The target was the zona pellucida sperm-binding protein 4-like of the shark Chiloscyllium plagiosum, possibly a single domain of it. Its site was an exposed strand edge flanked by hydrophobic side chains and polar loops.

Target sequence: VYTLPPPLAASEDGILRLELRIATDGSYSWWYRDSGYPIQRILQESVFVEVRVKDRTDPMIVLRLRDCWATPVPAPDHEVQWSLLVDGCPYEGDDYLTLLHPVGVSSGLQFPTHHKRFEVKTFVFLDGVSEQPLSGQVYLHCSAEVCSPSAQDDCTPRCGPRTRRSALLHEGTLVSAPGPVLLEVENS

Starting minibinder, 63 residues: QPRWLPVFGKDADKLMAVLQEAKAELERTGAKSVIAEIEIQGRKFNLRAWFENGILRFVSKEQ

The predicted pose of the binder on its target:
Amino acid sequence: VYTLPPPLAASEDGILRLELRIATDGSYSWWYRDSGYPIQRILQESVFVEVRVKDRTDPMIVLRLRDCWATPVPAPDHEVQWSLLVDGCPYEGDDYLTLLHPVGVSSGLQFPTHHKRFEVKTFVFLDGVSEQPLSGQVYLHCSAEVCSPSAQDDCTPRCGPRTRRSALLHEGTLVSAPGPVLLEVENS
Amino acid sequence: QPRWLPVFGKDADKLMAVLQEAKAELERTGAKSVIAEIEIQGRKFNLRAWFENGILRFVSKEQ
Repeated sequence: VYTLPPPLAASEDGILRLELRIATDGSYSWWYRDSGYPIQRILQESVFVEVRVKDRTDPMIVLRLRDCWATPVPAPDHEVQWSLLVDGCPYEGDDYLTLLHPVGVSSGLQFPTHHKRFEVKTFVFLDGVSEQPLSGQVYLHCSAEVCSPSAQDDCTPRCGPRTRRSALLHEGTLVSAPGPVLLEVENS
Repeated sequence: QPRWLPVFGKDADKLMAVLQEAKAELERTGAKSVIAEIEIQGRKFNLRAWFENGILRFVSKEQ
């Protein structure tokens, strides 16, 4: 007589598991938990973003960000998107809102190549049509993949002064922040 | 004209100033909401602002 099979263990899928999290400051030492969203920022204040691979221990893989973008609503496929990173490189059409931060051995991380970090200056969308309370919120999304370095591909982005296209389709595994960045208005 | 306008750079400074004035007006008067006007990149918007749980919130509509 067989007993019931054990419940399906939480790691049986082969899906790449990613996390997009926000650090409390540029040291990337402390993180907002899911309950810490919405994160309040004033305009142009930095948001310190990390995307990381979860539950992998292979030191040879490299997380490669494809695209990162912002939306005024939670949906990552919303018709209004503002590019932050395109094919791993900062979007150049926004006065350099986004800065890449290398993650290397000095980070103290066990697997530095499983992490990608960037910094985004807070901005907001104005809606020309709707009076819904969507103004003042920005949702962050990325698509990413795992890359294995080889002689043909060192898994690094090639960022140059060339004109960059906005991505229409985001290839790779989708990851989103748990909640929005919410505009904070201080007393003048 | 796109429906949504991203606001950054010098336009962000302008928006913040208008929102700060709206906040001060709400605090001074105790009104439930206030309407302010702003022009960004040749487009004119009405902003309606109010407090929600101590945080200033707003919506916009192009004139």

Binder Leu5 and Val7 began paired, backbone to backbone, with target Leu126 and Val124. All structures and binding outcomes here were computed, not measured. Each round edited the template, meaning the best binder so far.

Round 1 combined Met16→Phe, Lys23→Arg and Val59→Leu. The helix residues Met16 and Lys23 both touched target Val185, while Val59, on strand 4, lay against target Glu131 to Pro133. The predicted effect was strongly negative. Phe16 only grazed the target and Leu59 lost target Glu131, suggesting that the larger side chains fitted poorly.

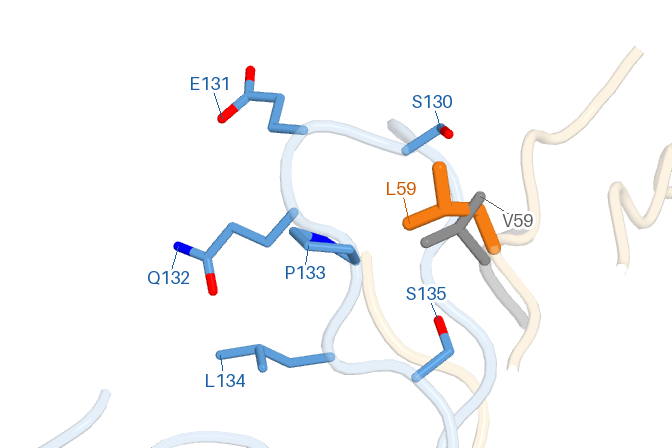
Val59→Leu beside target Glu131 to Pro133, with the old side chain gray, the new one orange and target residues blue. In every panel, a dashed line is a polar contact in that particular model; the discussion ignores those that don't recur across predictions.

Round 2 tried Trp4→Tyr, Phe8→Pro and Phe45→Met. Trp4, on strand 1, touched target Pro72, Val80 and Phe125; loop residue Phe8 met target Trp82 and Asp94; and Phe45, on strand 3, met target Leu126 and Gly128. The set was predicted to strengthen binding and became the template. Tyr4 reached target Val73 and His78, Pro8 sat against target Trp82 and Phe123, and Met45 kept target Leu126. Binder Gly9 and Lys10 gained backbone hydrogen bonds, so proline may have shaped the loop, though no edit was isolated.

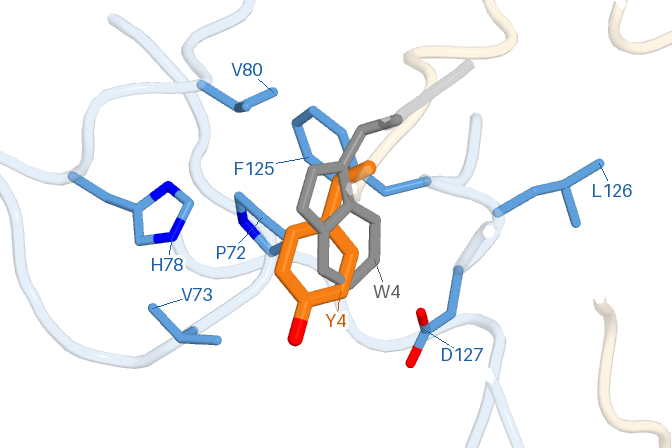
Trp4→Tyr among target Pro72, Val73, His78 and Val80.

Round 3 made Arg57→Val, Ser60→Gln and Lys61→Ser on strand 4. Ser60 had hydrogen-bonded to target Asp127 and Ser130, while the other two made only glancing contacts. This was expected to hurt considerably. Gln60 lost those bonds, and neither Val57 nor Ser61 held a contact. Glutamine may have been too long to fit beside the target loop.

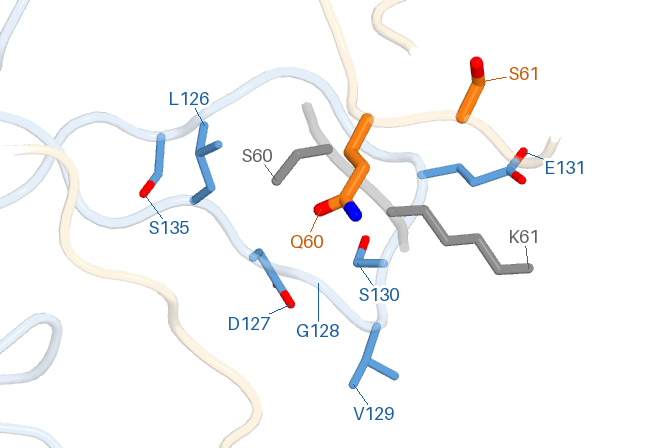
Ser60→Gln and Lys61→Ser along target Leu126 to Glu131.

Round 4 tested Lys61→Met alone, where lysine had brushed target Asp127 to Glu131. The predicted effect was negative. Methionine rested on target Ser130, which probably did not make up for removing a positive charge near an acidic loop.

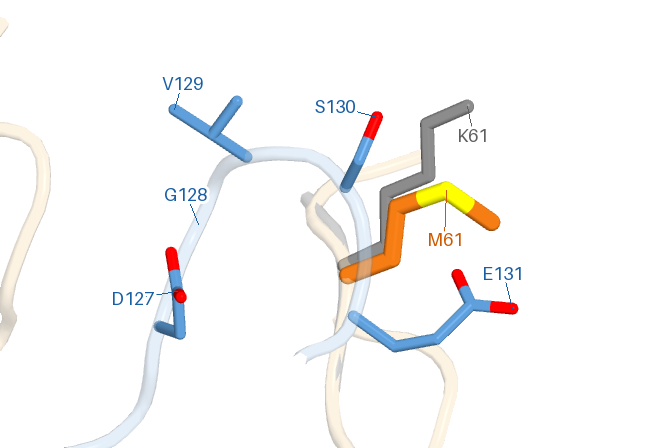
Lys61→Met next to target Asp127 to Glu131.

Round 5 brought Leu15→Phe, Met45→Glu and Phe58→Met. Leu15, in the helix, had touched target Leu43, and the other two shared target Leu126. Binding was predicted to weaken sharply. The variant could not be placed reliably, so its contacts were unknown, but a carboxylate beside a leucine was one plausible cost.

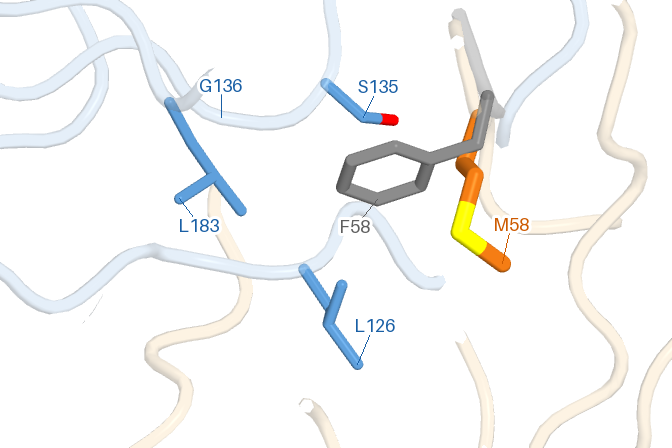
Phe58→Met, overlaid on the template's pose, near target Leu126, Ser135 and Leu183.

Round 6 introduced Pro8→Asp, Asp13→Glu and Arg43→Pro. Pro8 had leaned on target Trp82 and Phe123, helix residue Asp13 had hydrogen-bonded to target Gln44 and Tyr96, and Arg43 had skimmed target Gly128. The trio was expected to hurt badly, and no dependable pose emerged. Charge against the aromatic patch, or proline within binder strand 3, could have been responsible.

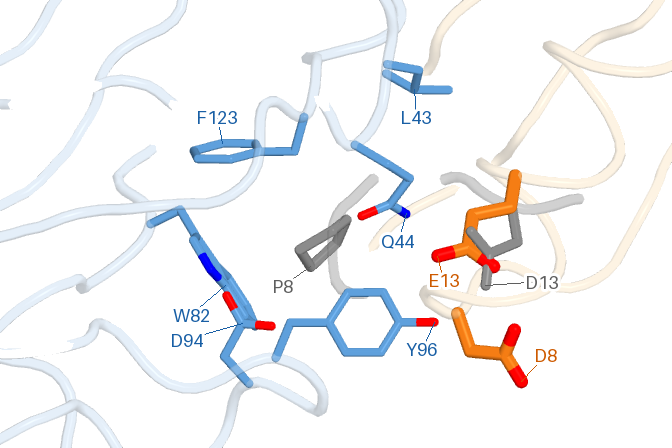
Pro8→Asp and Asp13→Glu, overlaid on the template's pose, near target Gln44, Trp82, Tyr96 and Phe123.

Round 7 was Gly9→Gln, at a loop residue whose backbone bonded to target Gln44. The predicted effect was large and negative. Gln9 found target Asp94, Tyr96 and Lys121, but the original bond vanished, as did contacts from binder Pro8, Lys10 and Asp13. Glycine likely allowed a loop shape that its neighbours depended on.

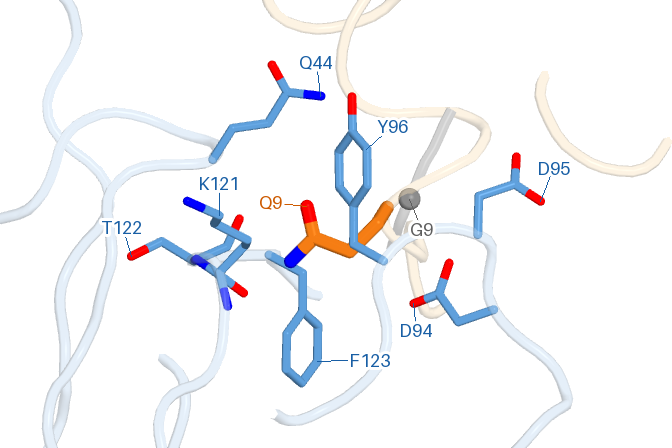
Gly9→Gln with target Gln44, Asp94, Tyr96 and Lys121.

Round 8 paired Tyr4→Ile with Glu62→Asp. Tyr4 had covered target Pro72, Val73, His78, Val80 and Asp127, and Glu62, on strand 4, had bonded through its backbone to target Gly128. The pair was predicted to weaken binding. Asp62 kept the same contacts, whereas Ile4 traded target Val73, His78 and Asp127 for Phe125 and Leu134, making the missing ring the likelier cause.

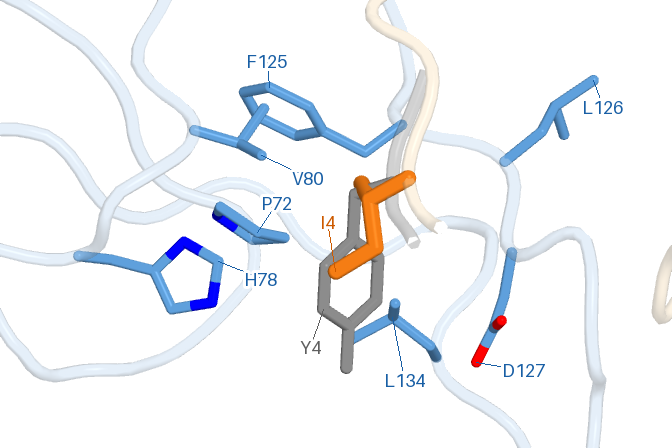
Tyr4→Ile amid target Pro72, His78, Val80 and Phe125.

Round 9 applied Leu5→Pro, Ser60→Ala and Lys61→Arg. Leu5 had paired with target Leu126, Ser60 had bonded to the backbone of target Asp127, and Lys61 had grazed the adjoining loop. Predicted binding fell steeply, with no trustworthy placement of the binder. Proline lacks the amide hydrogen used in strand pairing and alanine lacks serine's hydroxyl, so either could have removed a hydrogen bond.

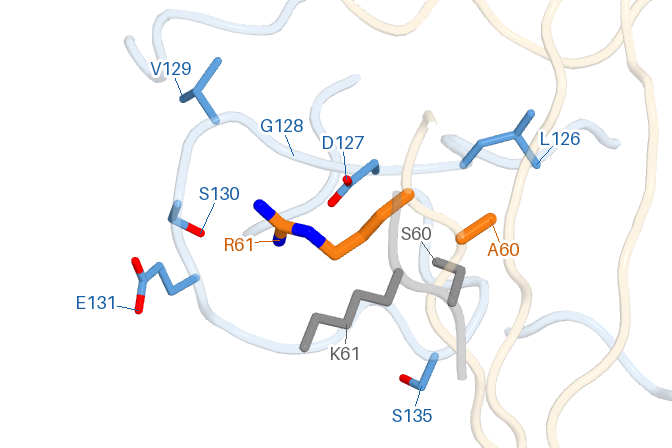
Ser60→Ala and Lys61→Arg beside target Leu126 to Glu131.

Round 10 made Met16→Gln and Val59→Ser. Met16 had rested on target Ile42 and Leu43, and Val59 lay loosely by target Ser130, Gln132 and Ser135. These edits were expected to help, and both entered the template. Gln16 made little contact, but Ser59 hydrogen-bonded to the backbone of target Glu131, binder Phe58 paired with target Leu134, and binder Trp50 met target Pro133. Better seating of strand 4 may explain the gain, although the two edits were not separated.

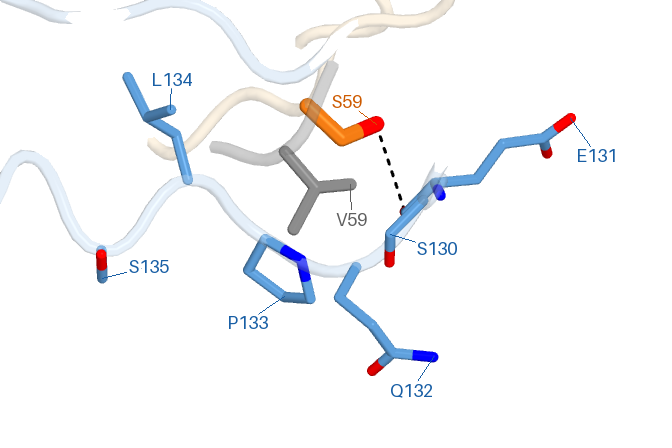
Val59→Ser alongside target Ser130 to Ser135.

Round 11 tried Pro8→Gly and Ala12→Lys. Pro8 had contacted target Trp82 and Phe123, and Ala12, in the helix, target Gln44. The predicted effect was heavily negative. Lys12 reached further, to target Tyr96, Lys121 and Phe123, but Gly8 nearly left the aromatic patch and binder Gly9 lost target Gln44. A looser or crowded loop probably outweighed the added contacts.

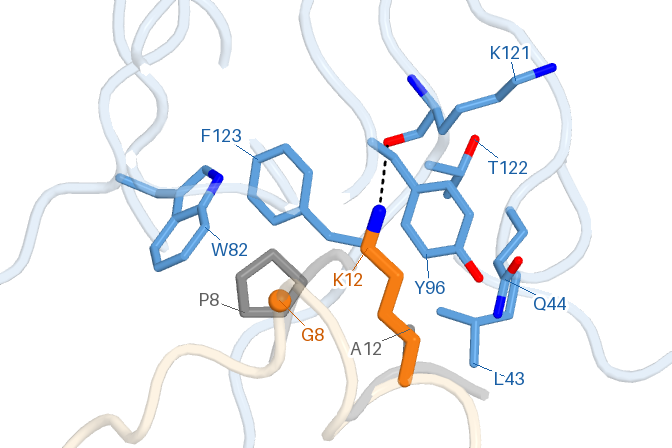
Pro8→Gly and Ala12→Lys near target Gln44, Trp82, Tyr96 and Phe123.

Round 12 took Glu62→Asp by itself, at the residue backbone-bonded to target Gly128. It was predicted to strengthen binding and was carried forward. Asp62 made the same contacts, so they did not explain the gain. The result did point further toward Tyr4→Ile as the liability in round 8, albeit on a different template.

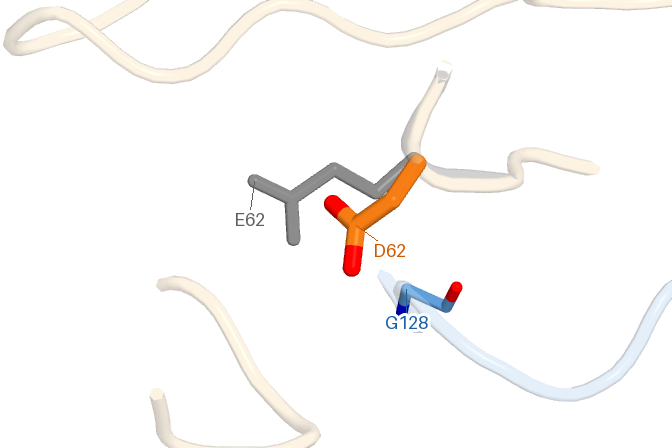
Glu62→Asp beside target Gly128.

Round 13 combined Tyr4→Phe, Leu5→Lys and Phe58→Met. Tyr4 had occupied the patch around target Pro72 and His78, while Leu5 and Phe58 had paired with target Leu126 and Leu134, respectively. The combination was expected to hurt greatly. With no credible pose to inspect, the lost hydroxyl, added charge and lost ring all remained possible causes.

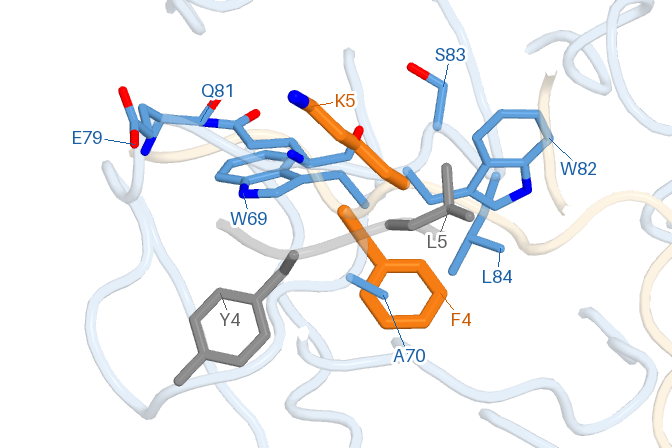
Tyr4→Phe and Leu5→Lys, overlaid on the template's pose, with target Trp69, Glu79 and Trp82.

Round 14 tested Tyr4→Leu and Trp50→Gln. Tyr4 had held that same patch, and Trp50, on strand 3, had touched target Pro133. Binding was predicted to weaken markedly. Leu4 missed target Val73, His78 and Phe125, and Gln50 made no lasting contact, suggesting that broad aromatic surfaces mattered at one or both positions.

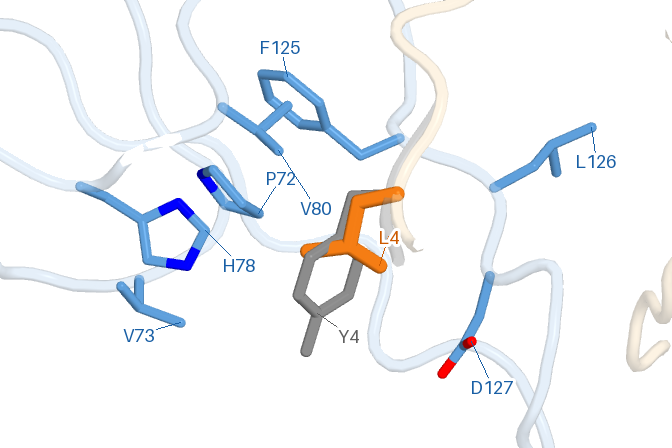
Tyr4→Leu among target Pro72, Val73, His78 and Phe125.

Round 15 made Arg57→Asn and Phe58→Val. Arg57 had lain on target Pro133, and Phe58 on target Leu126 and Leu134. The predicted effect was about neutral, and the template stayed. Side-chain packing dwindled at both positions, yet Val58 kept the backbone bond to target Leu134. That pairing, which suits a strand-favoring valine, perhaps mattered more than the ring.

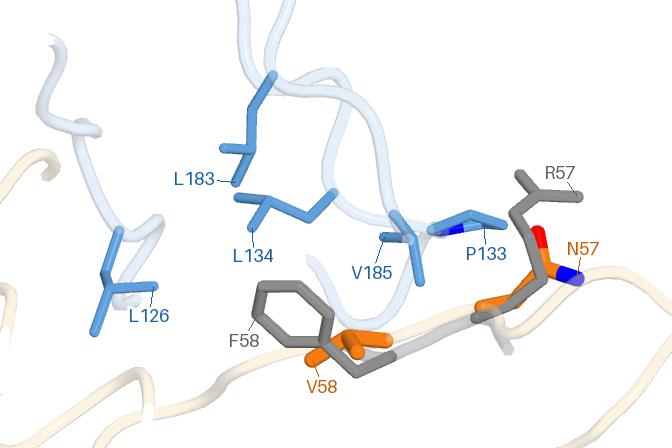
Arg57→Asn and Phe58→Val by target Leu126, Pro133 and Leu134.

Round 16 brought Val7→Thr, Pro8→Leu and Asp13→Ser. Val7 had touched target Val124 and Leu126, Pro8 target Trp82 and Phe123, and Asp13 target Gln44 and Tyr96. These were expected to hurt substantially. Thr7 stayed paired but lost target Leu126, Leu8 left target Trp82, and Ser13 lost target Tyr96. The losses plausibly added up.

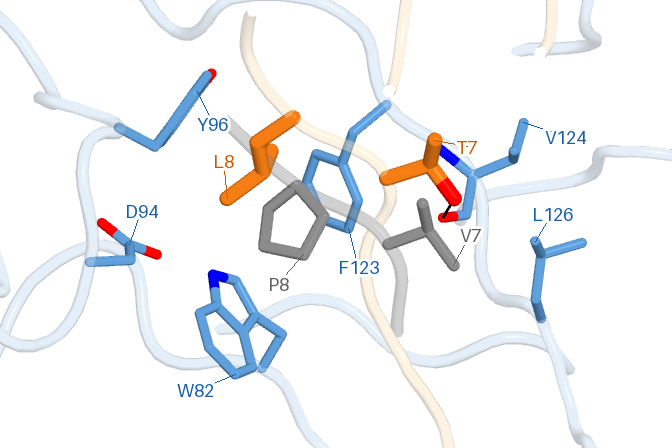
Val7→Thr and Pro8→Leu with target Trp82, Phe123, Val124 and Leu126.

The best design overall came from round 12 and was predicted to bind far better than the start. It carried Trp4→Tyr, Phe8→Pro, Met16→Gln, Phe45→Met, Val59→Ser and Glu62→Asp.

Final sequence: QPRYLPVPGKDADKLQAVLQEAKAELERTGAKSVIAEIEIQGRKMNLRAWFENGILRFSSKDQ

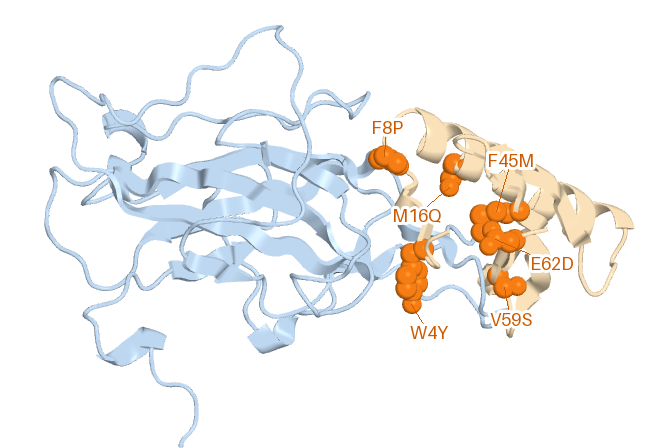
The whole final complex, with the target pale blue, the binder pale orange and side chains changed from the start as orange spheres.

The predictions favored a binder that gripped this target through its backbone, with binder positions 5, 7, 58 and 62 bonded to target Leu126, Val124, Leu134 and Gly128. Around that frame they favored tyrosine at binder position 4, a hydrophobic side chain at 7, proline and glycine at 8 and 9 beside the aromatic patch, a small residue at 12 and aspartate at 13. Further along the binder, the preferred set was methionine at 45, tryptophan at 50, small hydrogen-bonding serines at 59 and 60, lysine at 61 near target Glu131, and aspartate at 62. Positions 57 and 58 tolerated asparagine and valine together.

Only positions 9, 61 and 62 were tested singly, so the other preferences were more tentative. The predictions argued against proline within strands, aliphatic replacements at 4, charges against hydrophobic patches, removing the charge at 61, and bulk that bought new contacts at the expense of existing loop hydrogen bonds.